The target was an SRPBCC domain-containing protein from Sphingobacteriaceae.

Target sequence: MKDTLEARVKVKGSKEKVWELWTKVEYVKIWNVPFQDWHCPKVINDVRTGGTFDFRMEKKDGSEGFNYKGSYTLVIPYARIELLQEDGRKSTVHFTEQDGNTTIVEQFEAEEKTELGLQQEFCQSVLNRFKAFAEGNLKG

Starting antibody Fv, numbered sequentially along each chain: VH: QITLKESGPTLVKPTQTLTLTCTFSGFTESLDSIGISWIRQPPGKALEWLALIYFFDFKRNNPSLKSRLTVTKDTSKNQVVLTMTNMDPVDTATYYCARLYVFRGFGYWGQGTLVTVSS VL: DIQMTQSPSSLSTSVGDRVTITCRASQGIGKELAWYQQKPGKAPKLLIYEASNLQSGVASRFSGSGSGTDFTFTISSLQPEDVATYFCQQADSLSLTFGQGTKLEIK

Folding the sequences together gives this model.
């Protein structure tokens, strides 16, 4: 039995616009980093049931990095993504709109090498950057 | 009040490097979320997008000019800097900085600065 | 690369007339199209975004419509202060291509 972690964020924006910012490669490259000294230089993201993804995340100085890869096992547009990482860990992402806000909840199975708190912080930091990006761009 | 303002030289000689600074203020959003773009307009001609920077350190240059362009940021001063090498008389234009909103376009523009490239 | 073609390139008409300007994208862009007004010596001003949404503070005589590849900008009743050049711009996918502009004059 694997530990399951959760991160969540509430974004001012419709689920359709939030979904586009979440899924399109050009936008993923902008927000998909947890901290100031990281970047996401390569993204492959075929968001459909049976599609694949490969996100390269790394520190800008090259000292640390990893690939986040796997396949999508279920895609319900604007609502739900289920995925299977290359190492067999599962994740889900839920999108729920209420009153012009979209709540994103990501639930994922923890990997064994890293403290649970660090894994949750990494994911939550990425979600917090997504919120900042989306809210800075969807209002005007 | 949201403002952007371009500053830099108004006259450069051919082959010189142009450096322009965009200073912005009045945004309430996190600096990490702000996208700033450089756009130019030759006299009487169409607008041409040059470069984009987000303070998440994402950058993109117009492919037709990318080897000539460098865009950088200074978060302590609320500034974005464009550097354009090997200036030529055809680069004579008004240069603007503008705030990009995804799905909307450029919601806020500086007043522009005319840069003349002449011997 | 998505090309934006505007027509007409210039237009001369009378105060009170209806003005129509079109913009065509070389491939589908959904509704990700903006319209700008630029008066001589001034920066462009965003009028319409996402093809049909009026930017805050813009007069209601301005409107836009369309989706996919074909888009229309309309001034319902031309006013003297509307003399300007009008540009479309595709705002999809950060490629940021502008139309060549339509110069609007009053007879």
């Amino acid at each position: 039995m694997k530990d399951t972690l959760e991160a969540r964020v509430k974004v001012k924006g419709s689920k359709e616009k939030v979904w586009e910012l979440w899924t399109k490669v050009e936008y993923v490259k902008i927000w998909n980093v947890p901290f100031q000294d990281w970047h996401c230089p390569k993204v492959i993201n075929d968001v459909r049931t049976g599609g694949t993804f490969d996100f390269r995340m790394e520190k800008k100085d090259g000292s640390e990095g990893f690939n986040y890869k796997g396949s999508y096992t279920l895609v319900i547009p604007y609502a739900r993504i289920e995925l299977l990482q290359e190492d067999g860990r599962k994740s889900t992402v839920h999108f729920t709109e209420q009153d012009g806000n979209t709540t994103i909840v990501e639930q994922f199975e923890a990997e064994e090498k890293t403290e649970l708190g660090l894994q949750q912080e990494f994911c939550q930091s990425v979600l917090n950057r997504f919120k900042a990006f989306a809210e800075g761009n969807l209002k005007g | 009040q949201i403002t952007l303002k371009e500053s830099g030289p108004t006259l450069v000689k051919p082959t010189q490097t142009l450096t322009l600074t965009c200073t912005f203020s009045g945004f309430t959003e996190s600096l990490d979320s702000i996208g700033i773009s450089w756009i130019r307009q030759p006299p009487g001609k169409a607008l041409e997008w040059l470069a984009l920077i987000y303070f998440f350190d994402f950058k993109r240059n117009n492919p037709s000019l990318k080897s000539r362009l460098t865009v950088t940021k200074d978060t302590s001063k609320n500034q974005v800097v464009l550097t354009m090498t090997n200036m030529d008389p055809v680069d004579t234009a008004t240069y603007y900085c503008a705030r990009l909103y995804v799905f909307r376009g450029f919601g806020y523009w500086g007043q522009g600065t005319l840069v003349t490239v002449s011997s | 690369d998505i090309q934006m073609t505007q027509s007409p390139s210039s237009l001369s008409t009378s105060v009170g007339d209806r003005v129509t300007i079109t913009c065509r994208a070389s491939q589908g862009i959904g509704k990700e199209l903006a319209w700008y007004q630029q008066k001589p010596g001034k920066a462009p001003k965003l009028l319409i975004y996402e093809a049909s949404n009026l930017q805050s503070g813009v007069a209601s005589r301005f409107s836009g419509s369309g989706s996919g590849t074909d888009f229309t900008f309309t001034i319902s009743s031309l006013q003297p202060e509307d003399v300007a050049t009008y540009f479309c711009q595709q705002a999809d996918s950060l490629s940021l291509t502008f139309g060549q502009g339509t110069k609007l004059e009053i007879k």

All structures and binding outcomes here were computed, and none was checked by experiment.

Round 1 mutated H:serine 33 to phenylalanine (H: and L: mark the heavy and light chains; target residues have no prefix). The serine lay against Ala132 and hydrogen-bonded through its backbone to Asn137. The prediction was that if this mutation were made, the antibody would bind worse. The variant could not be placed reliably on the target, perhaps because a large ring did not fit there. The starting Fv remained the working design.

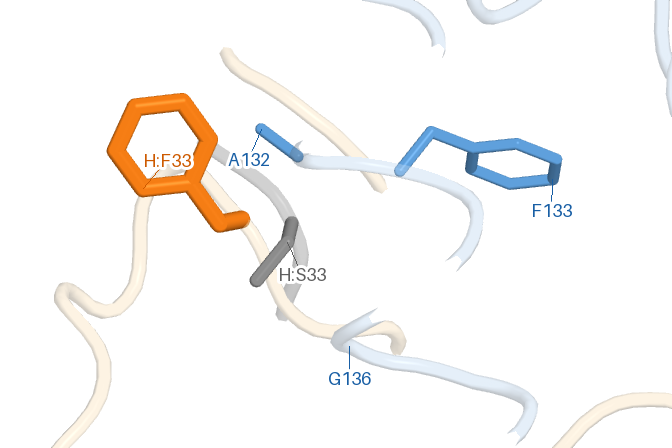
H:serine 33 (gray) to phenylalanine (orange), with target Ala132, Phe133 and Gly136 in blue. Throughout, dashed lines are the polar contacts of just the one model drawn; only those that persist from model to model count as bonds in the text.

Round 2 changed L:glutamate 32 to tyrosine in CDR-L1, where the glutamate sat close to another acid, Glu20. The mutation appeared to improve predicted binding greatly, and it joined the working design. The tyrosine only grazed Glu20, so relief of charge repulsion was a likelier cause than new packing. Elsewhere, Glu26 gained a salt bridge with H:Arg60 and a hydrogen bond from the L:Leu94 backbone, while H:Arg104 stopped packing against Gly140.

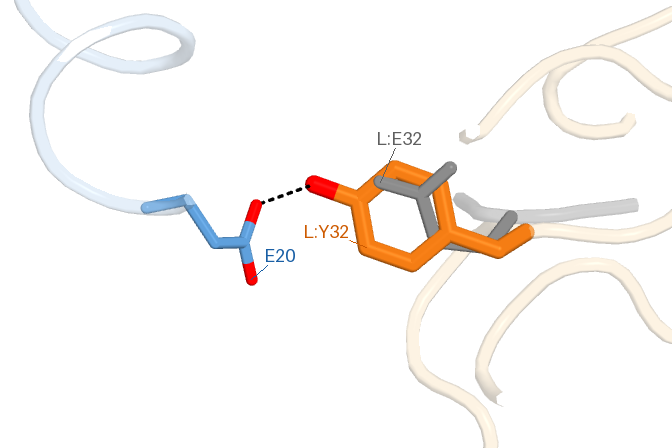
L:glutamate 32 to tyrosine, beside target Glu20.

Round 3 paired H:phenylalanine 103 to tyrosine with L:tyrosine 32 to asparagine. The CDR-H3 phenylalanine nestled among Lys17, Glu20, Leu21, Tyr27 and Leu138, and L:Tyr32 brushed Glu20. With these mutations, predicted affinity fell, and neither was kept. H:Tyr103 hydrogen-bonded to Glu20 but lost Tyr27, L:Asn32 made no lasting contact, and H:Arg104 returned to Gly140. A hydroxyl may have suited the partly hydrophobic patch poorly, though losing the light-chain ring could also have mattered.

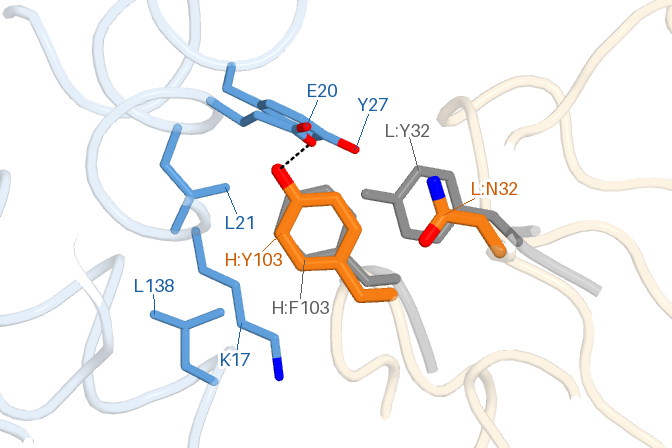
H:phenylalanine 103 to tyrosine and L:tyrosine 32 to asparagine, with target Lys17, Glu20, Leu21, Tyr27 and Leu138.

Round 4 took L:glycine 30 to lysine, at a CDR-L1 position with no consistent target contact. Introducing the lysine increased predicted affinity, and it was carried forward. It formed a salt bridge with Glu20, which apparently outweighed both its proximity to the positive Lys24 and the loss of H:Ser33 packing against Ala132. The loop that once faced Glu20 with a like charge now offered it an opposite one.

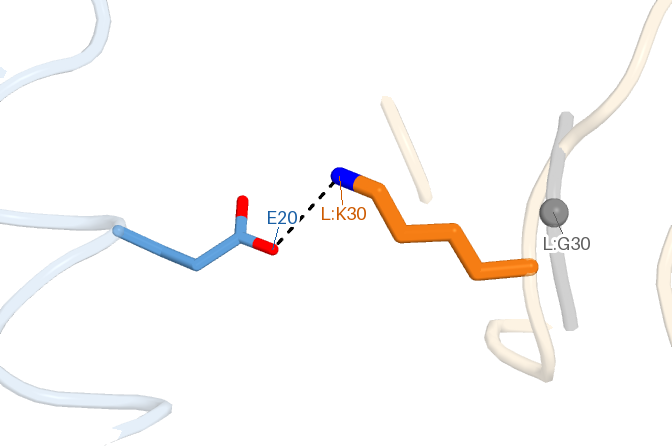
L:glycine 30 to lysine, beside target Glu20.

Round 5 changed H:arginine 104 to leucine in CDR-H3. The arginine only skimmed Leu138, Lys139 and Gly140 at the end of the target chain. Modelled against the target, the variant showed a loss in affinity and was dropped. The leucine packed against Lys139, and H:Val102 reached Leu21. That added packing did not explain the loss, but a long, charged side chain may have been better suited to this polar tail.

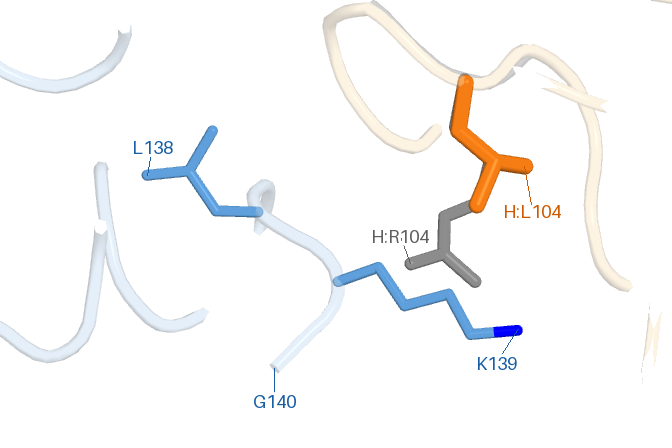
H:arginine 104 to leucine, with target Leu138, Lys139 and Gly140.

Round 6 combined H:phenylalanine 58 to leucine with L:aspartate 92 to arginine. The phenylalanine rested on Lys29 and Ile30, while the CDR-L3 aspartate held Lys24 through a salt bridge and a backbone hydrogen bond. If both were made, the antibody was expected to bind worse, so the working design stood. H:Leu58 kept the same partners. L:Arg92 paired with Glu20 and made a backbone hydrogen bond to Tyr27, but put positive charge beside Lys24. That reversal was a plausible cost, although it was not tested alone.

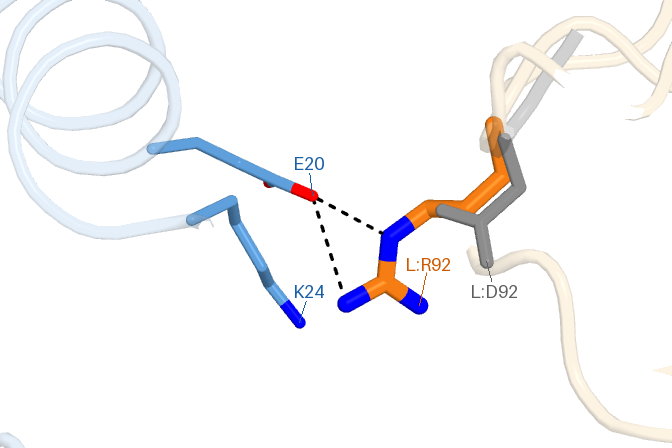
L:aspartate 92 to arginine, with target Glu20 and Lys24.

Round 7 mutated H:valine 102 to leucine. This CDR-H3 valine touched Tyr27 and Asn137, and its backbone hydrogen-bonded to the latter. The mutation appeared to impair predicted binding and was set aside. Leucine additionally reached Leu21 and Phe133, but H:Phe56 lost its packing with Ile30, as did H:Asp57 with Lys60. The extra bulk may have shifted the antibody enough to loosen CDR-H2.

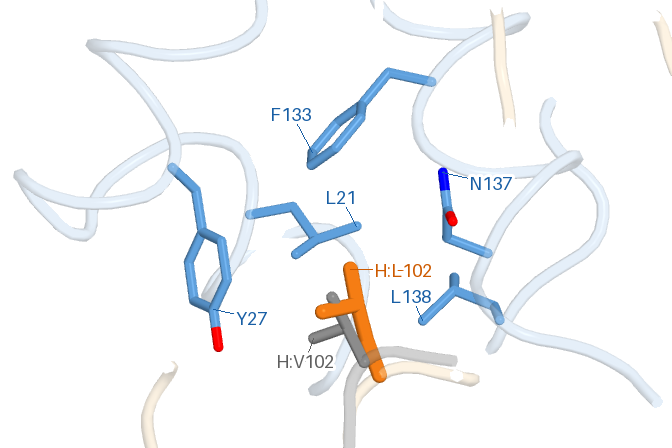
H:valine 102 to leucine, among target Leu21, Tyr27, Phe133, Asn137 and Leu138.

Round 8 joined H:arginine 104 to alanine with L:serine 93 to isoleucine. Both old residues made only glancing contacts, the arginine with Leu138 through Gly140 and the serine with Glu26. With this pair, computed affinity fell sharply, and it was discarded. H:Ala104 and L:Tyr49 met Lys139, H:Val102 met Phe133, and L:Ile93 lay against Tyr27 and Ile30. Meanwhile, CDR-H2 lost packing at Lys29, Ile30 and Lys60. The isoleucine may have crowded that loop, compounding the removal of the arginine.

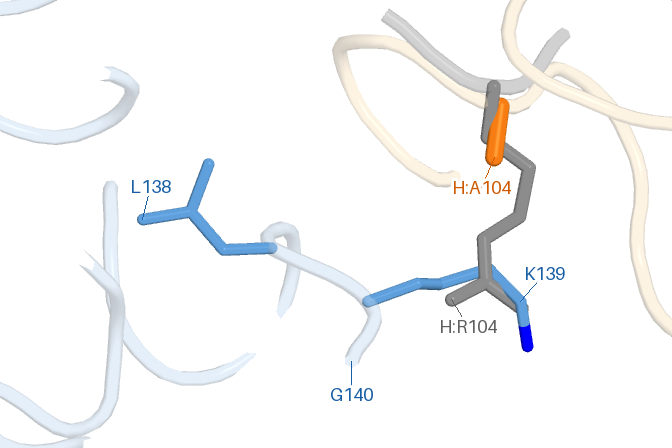
H:arginine 104 to alanine, with target Leu138, Lys139 and Gly140.

Round 9 changed H:arginine 60 to lysine in CDR-H2. The arginine formed a salt bridge with Glu26 but also lay near Lys29. Introducing lysine left predicted affinity about unchanged, and the arginine stayed. The lysine had no persistent target contact, so the lost attraction and the lost repulsion may have roughly cancelled.

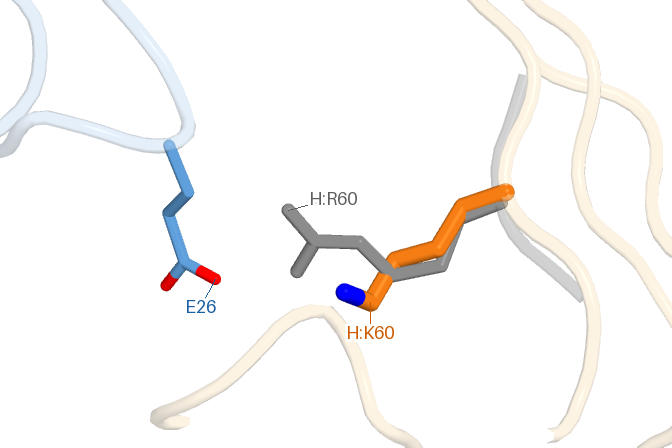
H:arginine 60 to lysine, beside target Glu26.

Round 10 tried H:phenylalanine 58 to tyrosine with L:serine 93 to asparagine. The ring contacted Lys29 and Ile30, and the serine just reached Glu26. Modelled against the target, this variant showed essentially no change in affinity and was not adopted. Tyrosine preserved the packing, and asparagine only brushed Glu26 and Tyr27. The salt bridge between H:Arg60 and Glu26 disappeared, again suggesting that it added little overall.

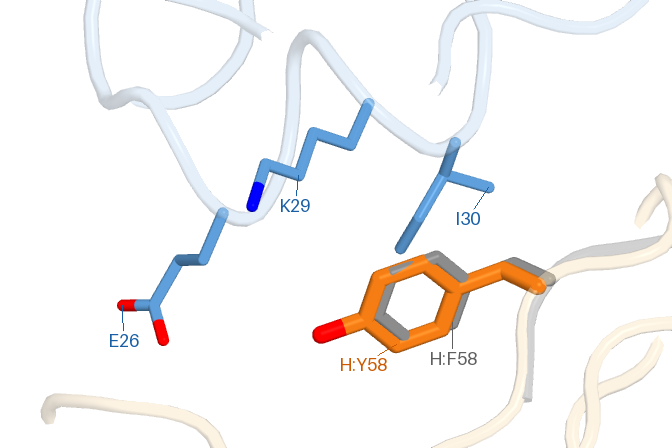
H:phenylalanine 58 to tyrosine, with target Glu26, Lys29 and Ile30.

Round 11 took L:tyrosine 32 to tryptophan, enlarging a ring that hardly touched Glu20. If this mutation were made, the antibody was predicted to bind about equally well, so tyrosine remained. The tryptophan leaned on Lys17, H:Val102 gained Leu21, and L:Lys30 no longer sat near Lys24. The lack of benefit fitted the idea that avoiding negative charge here mattered more than adding surface.

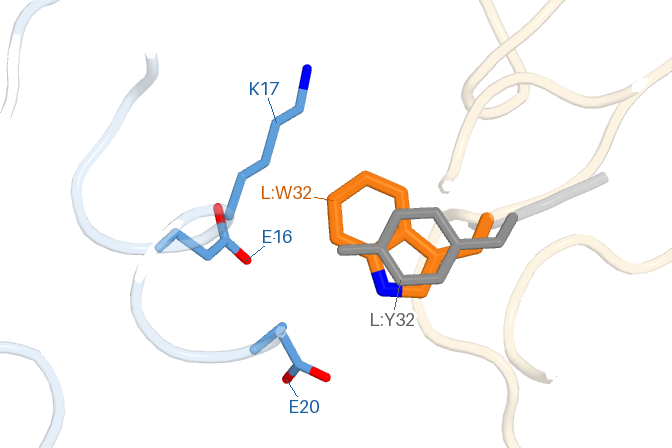
L:tyrosine 32 to tryptophan, with target Glu16, Lys17 and Glu20.

Round 12 combined H:tyrosine 54 to tryptophan with L:glutamate 50 to tyrosine. H:Tyr54 sat against Ile30, Phe133 and Asn137 and hydrogen-bonded to Asn137, while the CDR-L2 glutamate formed a salt bridge with Lys17. The pair appeared to impair predicted binding severely and was rejected. L:Tyr50 touched Lys17 but could not pair with its charge. H:Trp54 kept the old contacts and added Tyr27, while its loop rearranged: H:Phe55 gained packing as H:Phe56 and H:Asp57 lost some. The missing salt bridge, the rearrangement or both could have been responsible.

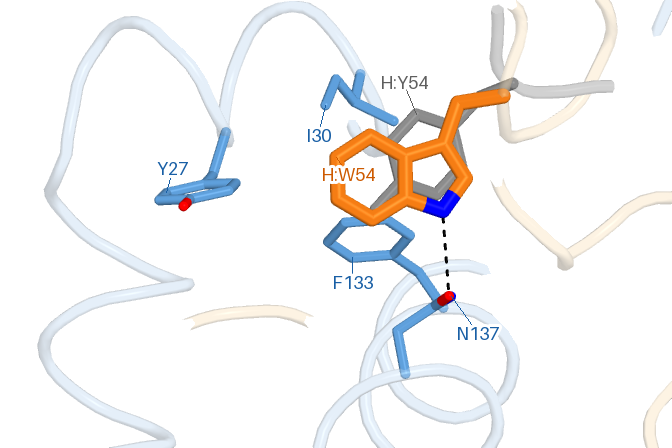
H:tyrosine 54 to tryptophan, among target Tyr27, Ile30, Phe133 and Asn137.

Round 13 changed H:phenylalanine 56 to tryptophan in CDR-H2, where the phenylalanine contacted Ile30, Arg129 and Phe133. With tryptophan, predicted affinity stayed about where it was, and the working design did not change. The larger ring left those partners for Gln36, while H:Ser33 regained Ala132 and H:Glu29 lost Gly136. The original packing at this position was therefore probably replaceable.

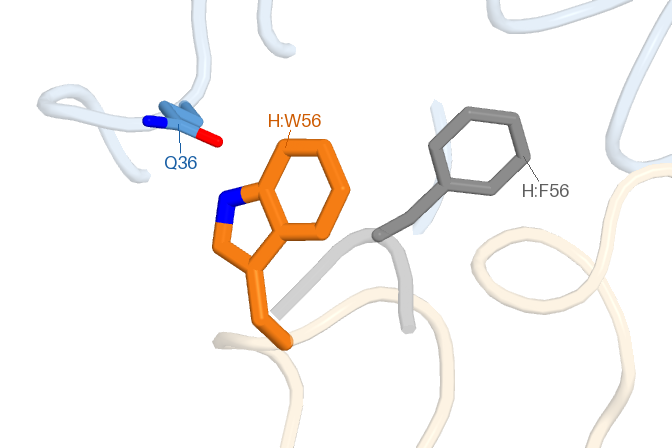
H:phenylalanine 56 to tryptophan near target Gln36, with the old binder laid onto the new pose.

Round 14 paired H:serine 33 to threonine with H:tyrosine 101 to phenylalanine. The serine's backbone hydrogen-bonded to Asn137, and the tyrosine lay along Asn137, Lys139 and Gly140. Introducing both decreased predicted affinity, so neither was retained. Threonine kept the bond and added packing with Ala132 and Phe133, while H:Phe56 lost Phe133. H:Phe101 kept the tyrosine's partners. Crowding at H:33 would agree with round 1, but the contacts did not settle the cause.

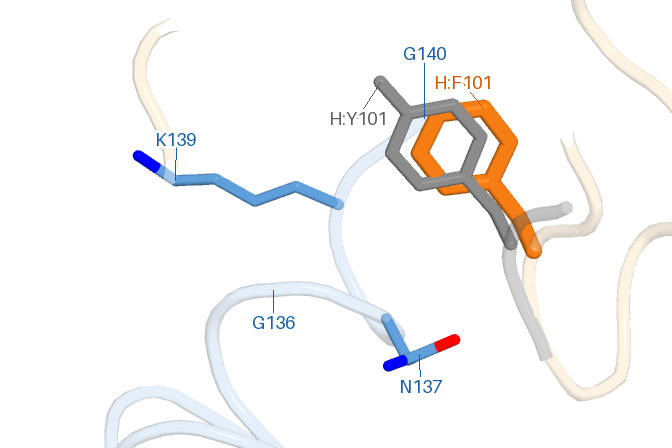
H:tyrosine 101 to phenylalanine, with target Gly136, Asn137, Lys139 and Gly140.

Round 15 combined H:aspartate 32 to glutamate with H:phenylalanine 56 to asparagine. The CDR-H1 aspartate scarcely reached Gln36 and Arg129, and the phenylalanine rested against Ile30, Arg129 and Phe133. If both were made, the antibody was expected to bind better, and both entered the working design. Glutamate, longer by a methylene, formed a salt bridge with Arg129. H:Asn56 hydrogen-bonded to the Ile30 backbone and, through its own backbone, to Lys60. H:Arg104 also gained a hydrogen bond to the Leu138 backbone, though H:Asp57 lost its packing with Lys60. The new polar contacts probably helped, but neither mutation could be credited alone.

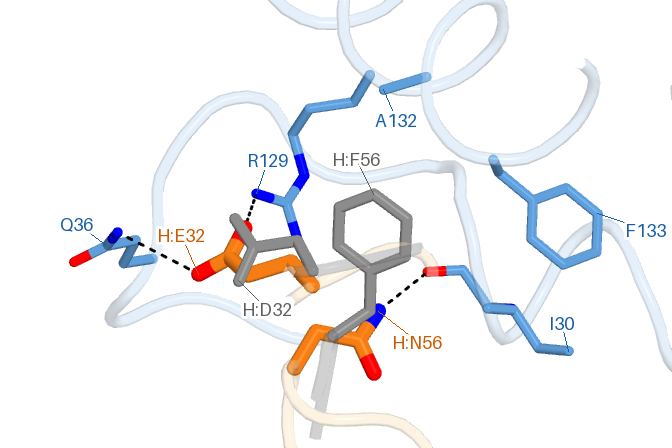
H:phenylalanine 56 to asparagine and H:aspartate 32 to glutamate, with target Ile30, Gln36, Arg129, Ala132 and Phe133.

Round 16 tried H:phenylalanine 103 to glutamate with L:aspartate 92 to valine. The ring occupied the patch around Leu21, Tyr27 and Leu138. The aspartate, though near Glu20, had a salt bridge with Lys24 and backbone hydrogen bonds to Lys24 and Tyr27. Modelled against the target, the variant showed a large loss in affinity and was dropped. No dependable bound structure emerged. Placing an acid in a hydrophobic patch beside Glu20, while also removing a salt bridge, was a likely explanation.

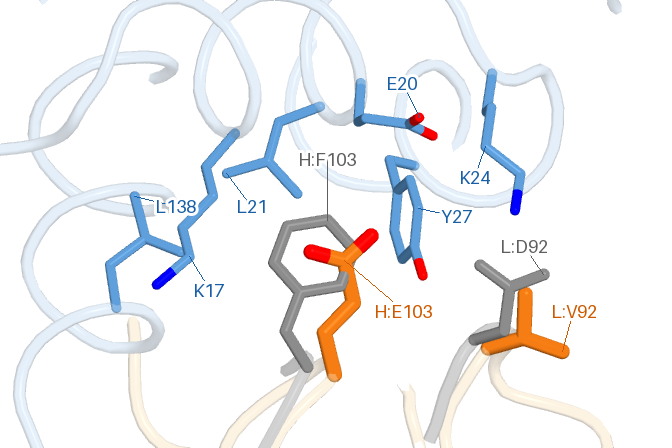
H:phenylalanine 103 to glutamate and L:aspartate 92 to valine, laid onto the earlier design's pose, with target Lys17, Glu20, Leu21, Lys24, Tyr27 and Leu138.

Round 17 changed H:phenylalanine 103 to leucine, replacing the ring that touched Lys17, Glu20, Leu21, Tyr27 and Leu138. The mutation appeared to have little effect on predicted binding, and phenylalanine stayed. Leucine kept all those partners except Leu138, and neighbouring H:Val102 picked up Leu21 and Phe133. The site seemed to need hydrophobic bulk more than aromaticity.

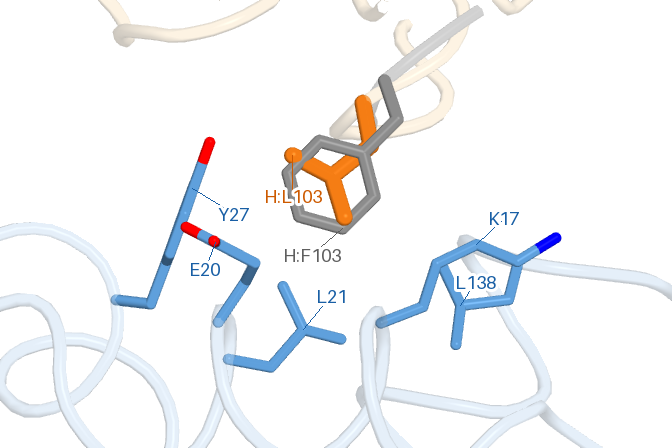
H:phenylalanine 103 to leucine, among target Lys17, Glu20, Leu21, Tyr27 and Leu138.

The best design overall was the working design from round 15, carrying L:glutamate 32 to tyrosine, L:glycine 30 to lysine, H:aspartate 32 to glutamate and H:phenylalanine 56 to asparagine. Its interface was modelled with confidence, and it was predicted to bind far better than the start.

Its sequence: VH: QITLKESGPTLVKPTQTLTLTCTFSGFTESLESIGISWIRQPPGKALEWLALIYFNDFKRNNPSLKSRLTVTKDTSKNQVVLTMTNMDPVDTATYYCARLYVFRGFGYWGQGTLVTVSS VL: DIQMTQSPSSLSTSVGDRVTITCRASQGIKKYLAWYQQKPGKAPKLLIYEASNLQSGVASRFSGSGSGTDFTFTISSLQPEDVATYFCQQADSLSLTFGQGTKLEIK

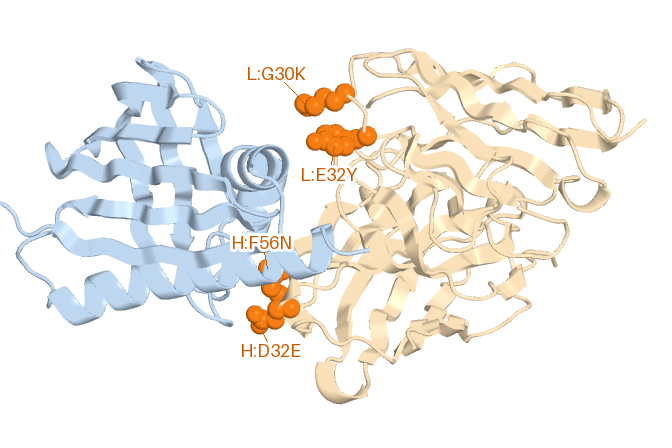
The final complex, with the target pale blue, the binder pale orange and the side chains that differ from the start as orange spheres.

The predictions favored a snug core against the target's helices and tail: a sizeable hydrophobic residue at H:103 (phenylalanine or leucine), compact valine at H:102, and small serine at H:33. The best design also kept tyrosines at H:54 and H:101 around Asn137 and an aromatic ring at H:58, although these were only varied alongside other mutations. Extra bulk at H:33 or H:102 was disfavored, as was replacing H:Arg104 with a nonpolar residue.

Around that core, the predictions favored matched charges and hydrogen bonds. Glu20 was best met by lysine at L:30 and a neutral aromatic at L:32. Acids at L:50, L:92 and H:32 faced Lys17, Lys24 and Arg129, respectively, the last accompanied by a polar asparagine at H:56. The things to avoid were an acid at L:32 and, on the evidence of paired mutations, an acid at H:103 or the loss of the salt bridges to Lys17 and Lys24.